An antibody Fv against the flagellar protein FliS

The starting design was an antibody Fv that lay across two neighbouring helix-and-loop segments of FliS from Bacillus sp. FJAT-27225. Every structure and every effect on binding described here came from prediction, not measurement.

Target: MDIETLEELLLGNTGLLISLRMGDGVQQVKVSQIIEVIDHLSEEWAESESIPKKAANLFVDLYAAAYSTLGLYSEEEMIRIEDAVDKIMDSVRKCWSDKTV

Starting design: VH: QVQLQQSGPGLVKPSQTLSLTCGISGDSITNDAYSWNWLRQSPSRGLEWLGRTAYLSQWLNDYAVSMKSRITINPDTSRNQFSLQLNSVTPEDTAVYYCARHRLRGGPGSIQAFAVWGRGTLVTVSS VL: QSVLTQPPSASGTPGQRVTISCSGSSSSSRLNPVNWYQQVPGKPPKLLIYYNNKRPSGVSDRFSGSKSGTSASLAISGLQSEDEADYYCEARDISIKEFVFGGGTKLTVL

Here is the predicted structure of the unmutated complex.
């Protein structure tokens, strides 16, 4: 459960963002795996004032990369994609929220 | 203007390999907004998508299930072209073969369809 | 046969409105939007309609598309002799990860 695992889940040959670009939609198992890894990393970083640059690099374009594919999909599939991305971003936001507050 | 220029032999003997090439002008094969596709058309089966290659930080290939055991699509960045190889052909592979570009990115004014086509190459598989 | 089903032929007289249907299979709830192509004999397909109902630049507004559920339709109003051609629907089928085409409809202008 590390950044390299997250990168593979997002950008590998069957990664979330790659499948979206290829017109193959969102896979709920992949979404759950991504959320699990991000939530684990969020707990790992909870006591830190920073996150690794590699994580920031993956997160900064995640939303935009997913949204750039929506024109490939039906309205029904767009809703599935938007819901999935919203859940992933909820986990991303945990990575810089202060759990000790 | 983007143009696709096909080349390759029009006659192939049964059990041999069909090989075609599609040259690209006005765009780059590494443009990550697009995939580069092979299709074919015959009277008995109509239009069929065979497969594609795309550069999305790495080369990705995607083939129709019926073709996976026999097909290879290779990009060539130095020549800005992509090829089709179809092994072990039979007369059922006789068709007009097309290359075509398909957009992989959505946005205002974007056309997510096969908007640019080669002229087609008739390939006859016969003894 | 193909995942997308079209009638093999359609016909009309000049000035009429004709429609060509494109129906998905029972598993078609996960199809990407439908595109439509016109093909004149001896030439490659030409894009007419993308994303169910959008026209690329240079395509006449006599062509229109719609989609409802698993069915899509191409309509041609003010039919003209140059509309005589073959017409294909196409979509990416997410469930099989392939681009699928309808069998084509030969339109005759009487």
């Amino acid at each position: 459960m590390d950044i390299e695992t997250l990168e593979e889940l997002l950008l590998g040959n069957t990664g979330l963002l790659i499948s979206l670009r290829m017109g193959d939609g969102v896979q709920q198992v992949k979404v759950s795996q991504i959320i699990e890894v991000i939530d684990h990393l969020s707990e790992e970083w909870a006591e830190s004032e920073s996150i690794p640059k590699k994580a920031a690099n993956l997160f900064v374009d995640l939303y935009a990369a997913a949204y750039s594919t929506l024109g490939l999909y039906s309205e029904e599939e767009m809703i599935r994609i938007e819901d999935a991305v919203d859940k992933i971003m909820d986990s991303v936001r945990k990575c810089w929220s202060d759990k000790t507050v | 203007q983007v143009q696709l220029q096909q080349s390759g032999p029009g006659l192939v003997k049964p059990s041999q390999t069909l090989s075609l090439t599609c040259g690209i002008s006005g765009d780059s094969i590494t443009n990550d907004a697009y995939s580069w596709n092979w299709l074919r058309q015959s009277p008995s089966r109509g239009l069929e998508w065979l497969g594609r290659t795309a550069y999305l930080s790495q080369w990705l290939n995607d083939y129709a299930v019926s073709m996976k055991s026999r097909i290879t699509i290779n990009p060539d960045t130095s020549r800005n072209q992509f090829s089709l190889q179809l092994n072990s052909v039979t007369p059922e592979d006789t068709a007009v073969y097309y290359c075509a570009r398909h957009r992989l990115r959505g946005g205002p004014g974007s056309i997510q369809a096969f908007a640019v086509w080669g002229r087609g190459t008739l390939v006859t598989v016969s003894s | 046969q193909s995942v997308l089903t079209q009638p093999p032929s359609a016909s009309g007289t000049p000035g009429q409105r004709v429609t060509i249907s494109c129906s998905g299979s029972s598993s078609s709830s996960r199809l990407n939007p439908v595109n439509w192509y016109q093909q004149v004999p001896g030439k490659p397909p030409k894009l007419l309609i993308y994303y169910n109902n959008k026209r690329p630049s240079g395509v006449s507004d006599r062509f229109s598309g719609s989609k409802s559920g698993t069915s899509a339709s191409l309509a041609i109003s003010g039919l003209q002799s140059e509309d005589e051609a073959d017409y294909y629907c196409e979509a990416r089928d997410i469930s099989i990860k392939e681009f699928v085409f309808g069998g084509g409809t030969k339109l005759t202008v009487l």

Numbering is sequential along each chain, and residues given without a chain label belong to the target. Heavy-chain Arg52, Leu56, Leu60 and Leu104 surrounded Met22 at the end of one helix, with Ile18 and Arg21 alongside, while heavy-chain Gly106 reached Ser68 on another. The light chain covered the loop from Gly71 to Ser74 and met two acids, Asp24 through light-chain Arg92 and Glu77 through light-chain Arg30.

The first mutant, heavy-chain D32G with A33R, showed a large predicted loss in affinity. Heavy-chain Asp32 had hydrogen-bonded to Arg21 through the backbone, and that bond disappeared, while the new arginine found no lasting partner. A more flexible loop or added positive charge near Arg21 could have been responsible.

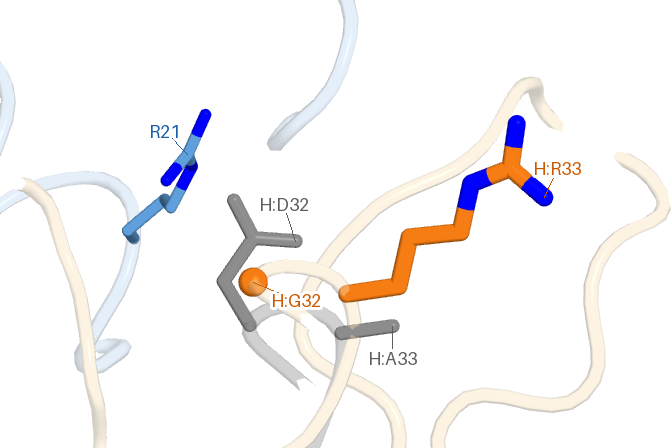
Heavy-chain D32G and A33R near Arg21, with old side chains gray, new ones orange and target residues blue. These views use one predicted model apiece and draw its polar contacts as dashes; the discussion ignores those that don't recur across predictions.

With light-chain K97N in the sequence, predicted affinity was much lower. The lysine had rested against Asp24, and its length and charge may have suited that acid. The mutant could not be placed reliably, so its contacts are unknown.

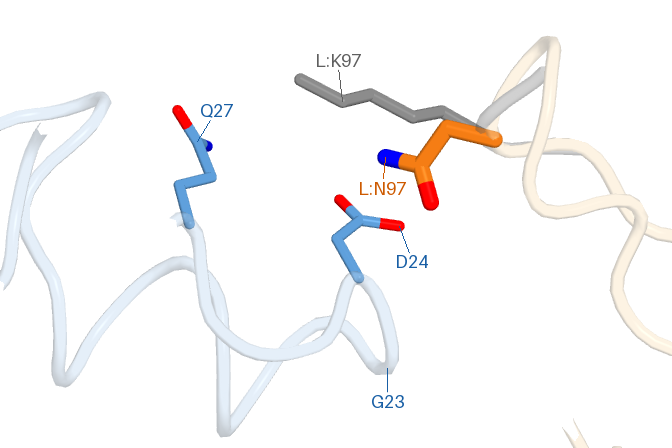
Light-chain K97N, overlaid on the earlier pose, with Gly23, Asp24 and Gln27.

For heavy-chain R52E with L104I, binding was expected to fall. The glutamate still touched Met22 but could not replace the arginine's hydrogen bond to its backbone. The isoleucine kept Arg21 and lost Met22, so both swaps reduced contact with the same methionine.

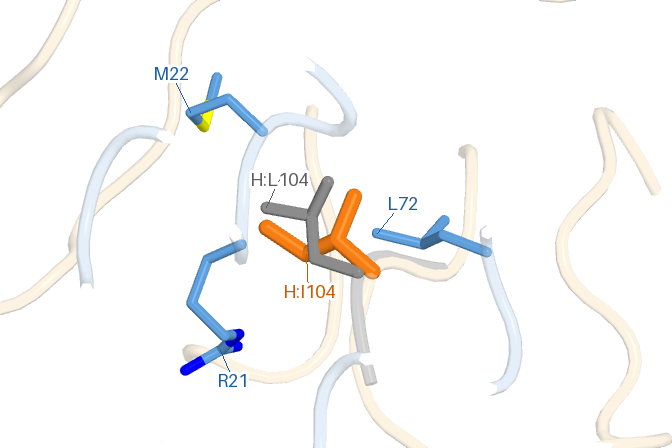
Heavy-chain L104I with Arg21, Met22 and Leu72.

Light-chain S29D gave a predicted loss in affinity. Neither side chain made steady contact with the target. Heavy-chain Leu60 slipped off Met22, but that distant change offers no clear explanation.

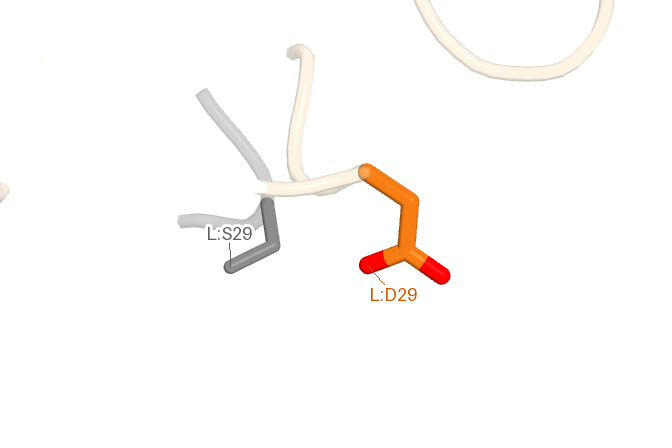
Light-chain S29D, with no target residue near enough to draw.

Once heavy-chain G106S was in place, predicted affinity was higher, and this mutant became the current lead. The serine kept the glycine's main-chain bond with Ser68, added hydrogen bonds to the backbone of Ser68 and Gly71, and nestled against Gly71. A small hydroxyl side chain seems well suited to the exposed backbone at this helix end.

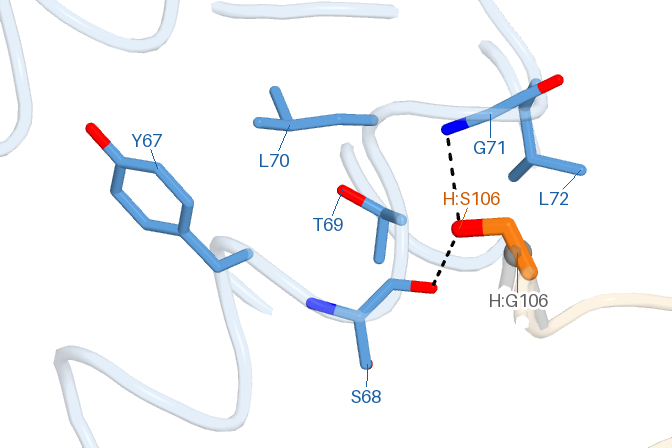
Heavy-chain G106S beside the stretch from Tyr67 to Leu72.

For light-chain K54E, binding was expected to hold about level, and the swap was not kept. Both residues stayed clear of the target, which probably explains why reversing the charge mattered so little.

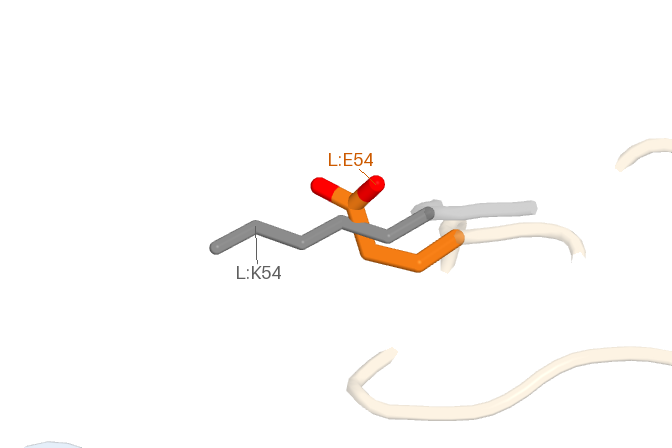
Light-chain K54E, with no target residue in drawing range.

Heavy-chain R105I with light-chain K97E brought a large predicted loss. The isoleucine removed a positive charge near Arg21 and leaned on that residue instead of Ser68. The glutamate gained a hydrogen bond to Gln27 but put a negative charge beside Asp24. That repulsion is a plausible cause, given the earlier result of replacing this lysine alone.

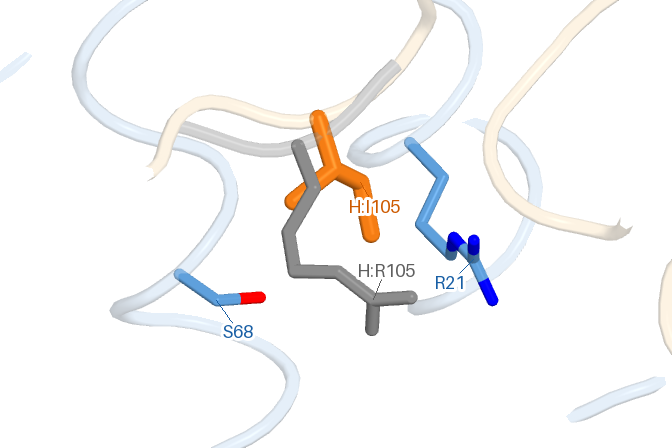
Heavy-chain R105I with Arg21 and Ser68.

With heavy-chain R52I and light-chain I94F, predicted affinity was far lower. The new isoleucine touched Met22 without the hydrogen bond to its backbone. The phenylalanine lay against Asp24 and Gly25, giving up Tyr73 and Glu77, and light-chain Asn32 lost both Gly23 and Tyr73. The ring may have fitted poorly between the two target loops.

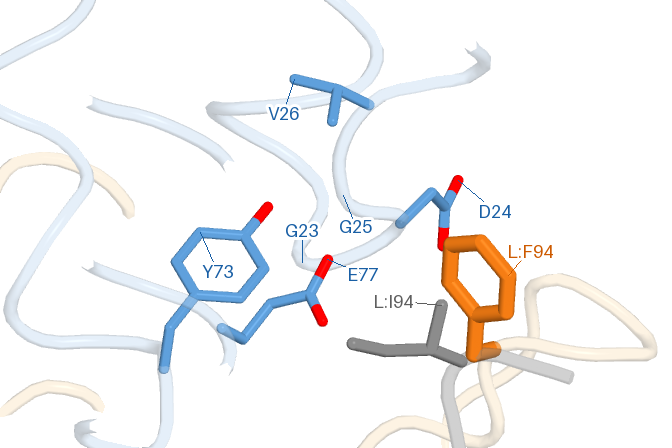
Light-chain I94F with Gly23 to Val26, Tyr73 and Glu77.

For heavy-chain L104R with light-chain N32H, binding was expected to fall sharply. The leucine had engaged Arg21 and Met22, and the asparagine Gly23 and Tyr73. No trustworthy arrangement emerged for the mutant, so repulsion between the new arginine and Arg21 is only a guess.

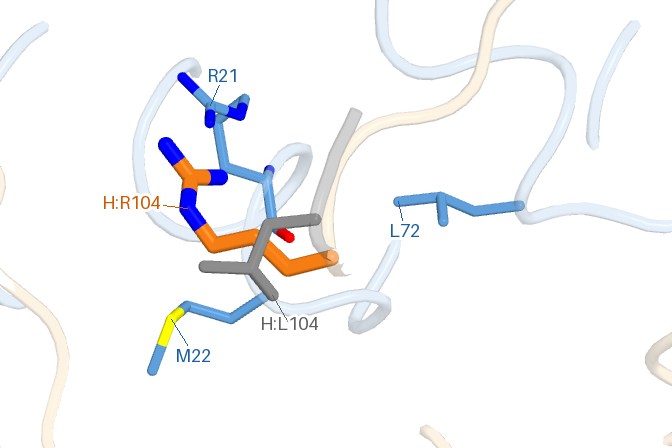
Heavy-chain L104R, overlaid on the earlier pose, with Arg21, Met22 and Leu72.

Heavy-chain L104V with light-chain R30Y gave a predicted loss. Valine, like isoleucine before it, held Arg21 but missed Met22. The tyrosine spread over Ser74, Glu76 and Glu77, replacing the salt bridge to Glu77 with a hydrogen bond. Light-chain Asn32 again lost its partners, so the added surface came with losses nearer the centre.

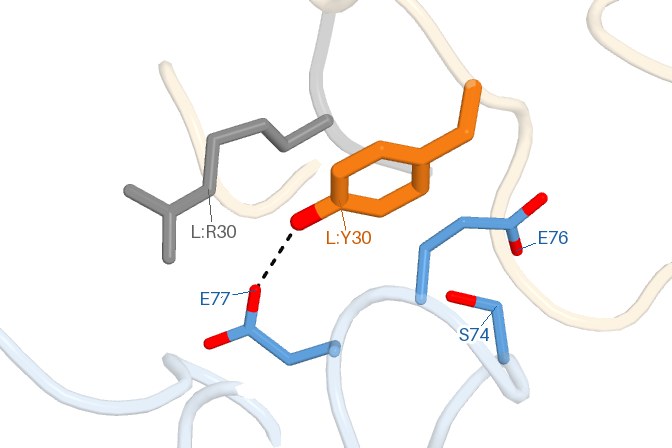
Light-chain R30Y with Ser74, Glu76 and Glu77, the old binder overlaid on the new pose.

With heavy-chain L60I and light-chain I94R, predicted affinity was higher, and the pair joined the current lead. The isoleucine kept Asn13 and Ile18 and recovered Met22, which the leucine had by then lost. The arginine retained the contacts with Asp24, Tyr73 and Glu77, added Gly23, and took over the Glu77 salt bridge from light-chain Arg30, despite nearby Arg80. Better hydrophobic packing, the new charge pairing or both could have helped.

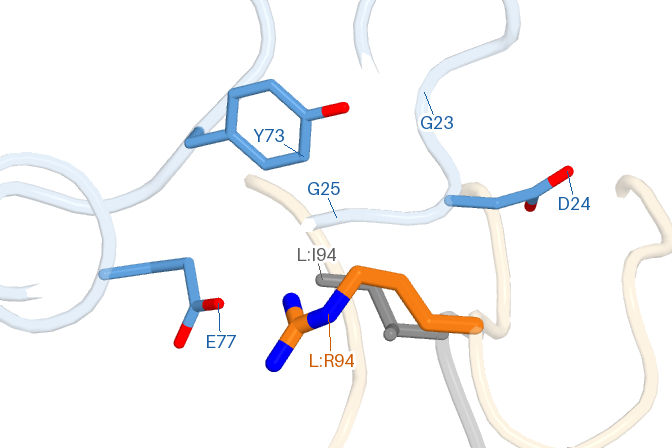
Light-chain I94R with Gly23, Asp24, Gly25, Tyr73 and Glu77.

For light-chain N32Y, binding was expected to drop steeply. The asparagine had hydrogen-bonded to the backbone of Gly23 and Leu72 and leaned on Tyr73, tying the two target segments together. The tyrosine only grazed Gly23 and Ser74, and was probably too bulky for that junction.

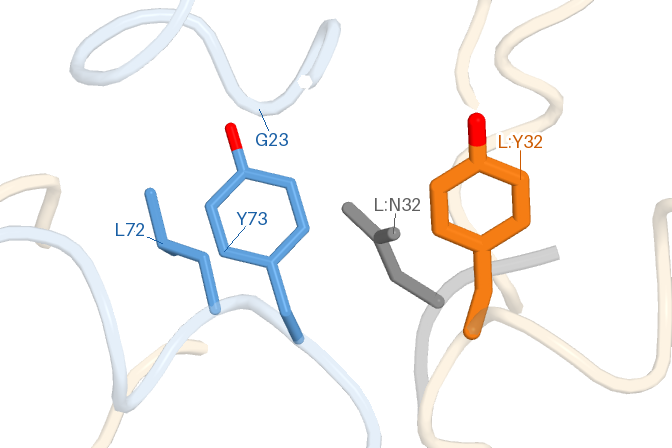
Light-chain N32Y with Gly23, Leu72 and Tyr73.

Heavy-chain A33D with S106T gave a predicted gain, and both swaps were carried forward. The threonine preserved the serine's hydrogen bonds and also reached Leu72, presumably with its extra methyl. Heavy-chain Gln112 gained a bond to the Gly71 backbone, and heavy-chain Leu104 regained one to Arg21. The aspartate only brushed Arg21, as alanine had, though its charge may have contributed.

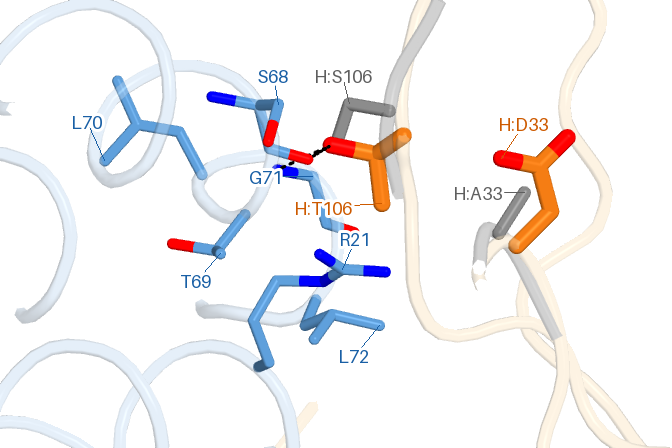
Heavy-chain S106T and A33D with Arg21 and Ser68 to Leu72.

With heavy-chain D32E and light-chain Y51L, predicted affinity was lower. The glutamate lost the backbone bond to Arg21 despite keeping the charge. The leucine lost both the tyrosine's packing against Tyr73 and its hydrogen bond to that residue's backbone. Either loss could account for the result.

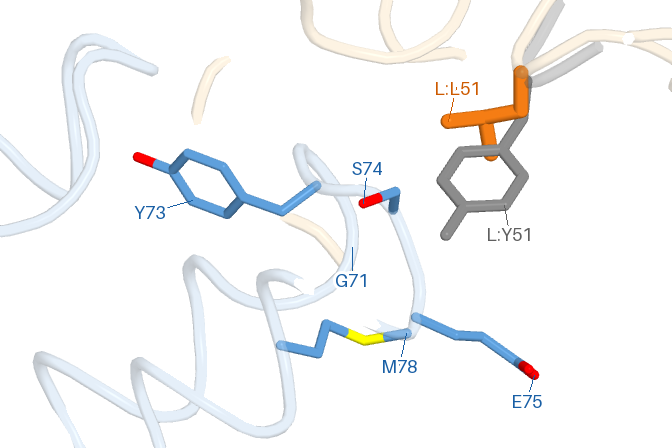
Light-chain Y51L with Gly71, Tyr73, Ser74, Glu75 and Met78.

For heavy-chain L104E, binding was expected to fall a long way. An acid might seem a natural partner for Arg21, but the glutamate lost contact with it and kept only Met22. Heavy-chain Thr106 also lost hydrogen bonds to Ser68 and Gly71. Leucine's shape and nonpolar surface apparently served both to fill this site and to position the loop.

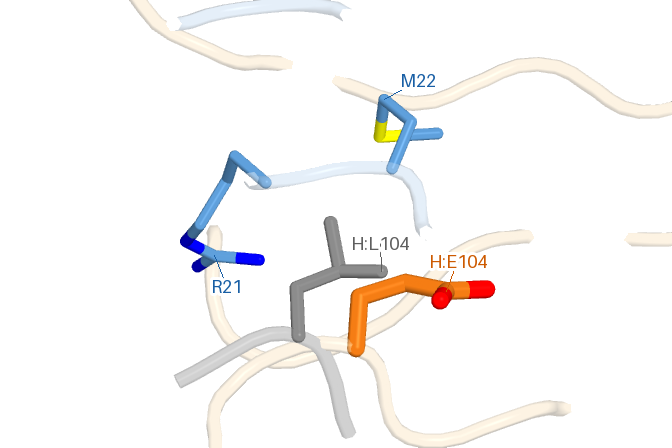
Heavy-chain L104E with Arg21 and Met22.

Light-chain Y51F with R94K gave a predicted loss. The phenylalanine still lay against Tyr73 but had no hydroxyl to bond to its backbone. The lysine stayed on Asp24 and Tyr73 and touched Gly23, but missed Glu77. Each conservative swap thus removed a polar link, and their effects could not be separated.

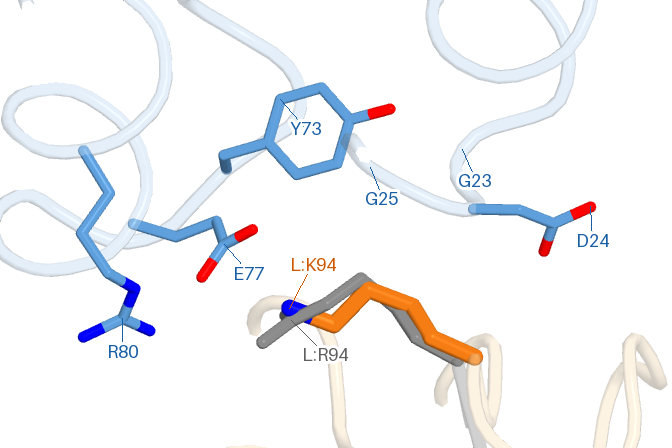
Light-chain R94K with Gly23 to Gly25, Tyr73, Glu77 and Arg80.

With light-chain N32Q and R94I, predicted affinity was essentially unchanged, and the current lead stood. The glutamine traded Gly23 and Tyr73 for a hydrogen bond to the Ser74 backbone. The isoleucine covered Asp24, Tyr73 and Glu77 without a salt bridge. That bridge therefore looked dispensable, at least alongside the glutamine.

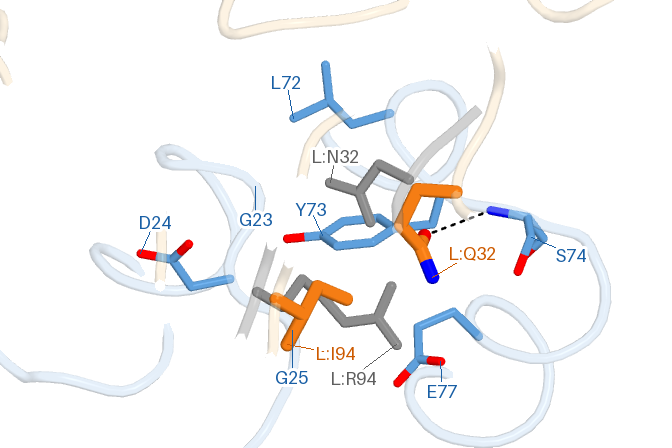
Light-chain R94I and N32Q with Gly23 to Gly25, Leu72 to Ser74 and Glu77.

For light-chain R92T, binding was expected to fall heavily. The short, neutral threonine gave up the salt bridge to Asp24 and scarcely reached Gly23. Heavy-chain Arg52 paired with Asp24 instead, but heavy-chain Leu104 and light-chain Asn32 lost hydrogen bonds, suggesting that the original bridge helped seat both chains.

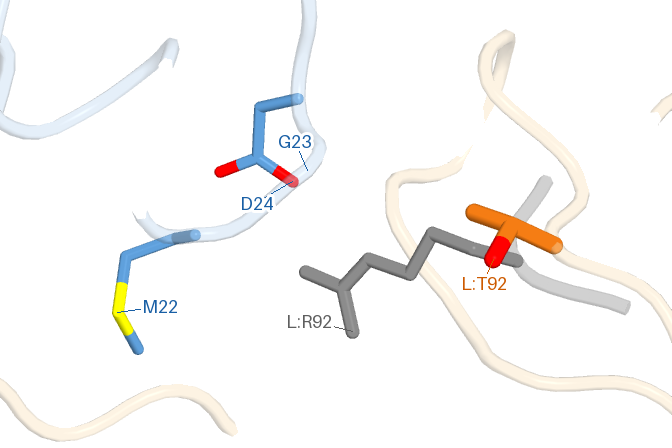
Light-chain R92T with Met22, Gly23 and Asp24.

The best design overall carried heavy-chain A33D, L60I and G106T, the last reached through serine, together with light-chain I94R. It was predicted to bind far better than the starting design, with a confidently modelled interface.

Final design: VH: QVQLQQSGPGLVKPSQTLSLTCGISGDSITNDDYSWNWLRQSPSRGLEWLGRTAYLSQWINDYAVSMKSRITINPDTSRNQFSLQLNSVTPEDTAVYYCARHRLRTGPGSIQAFAVWGRGTLVTVSS VL: QSVLTQPPSASGTPGQRVTISCSGSSSSSRLNPVNWYQQVPGKPPKLLIYYNNKRPSGVSDRFSGSKSGTSASLAISGLQSEDEADYYCEARDRSIKEFVFGGGTKLTVL

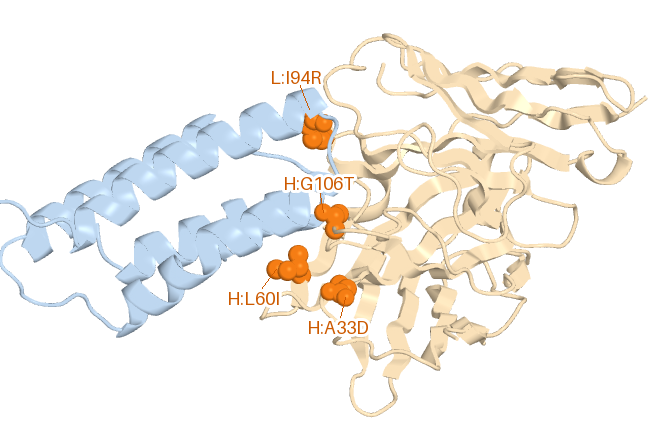
The final complex, with the target pale blue, the binder pale orange and the side chains changed from the start as orange spheres.

The predictions favor a binder that encloses Met22 in nonpolar side chains and hydrogen-bonds to the exposed backbone around it. On the heavy chain, that means Leu56, Ile60 and especially Leu104, where neither beta-branched nor charged replacements did as well, supported by Arg52 at the Met22 backbone and Asp32 at Arg21. The helix end from Ser68 to Leu72 favors a small hydroxyl residue at heavy-chain 106, serine or threonine.

On the light chain, the predictions favor Arg92 and Lys97 facing Asp24, Tyr51 with its hydroxyl at Tyr73, and an amide at position 32. Light-chain 94 did best with arginine or isoleucine spanning Asp24, Tyr73 and Glu77. They disfavor aromatic rings at light-chain 32 and 94, removing positive charge near Asp24, and adding it near Arg21, although several of these preferences rest on paired swaps.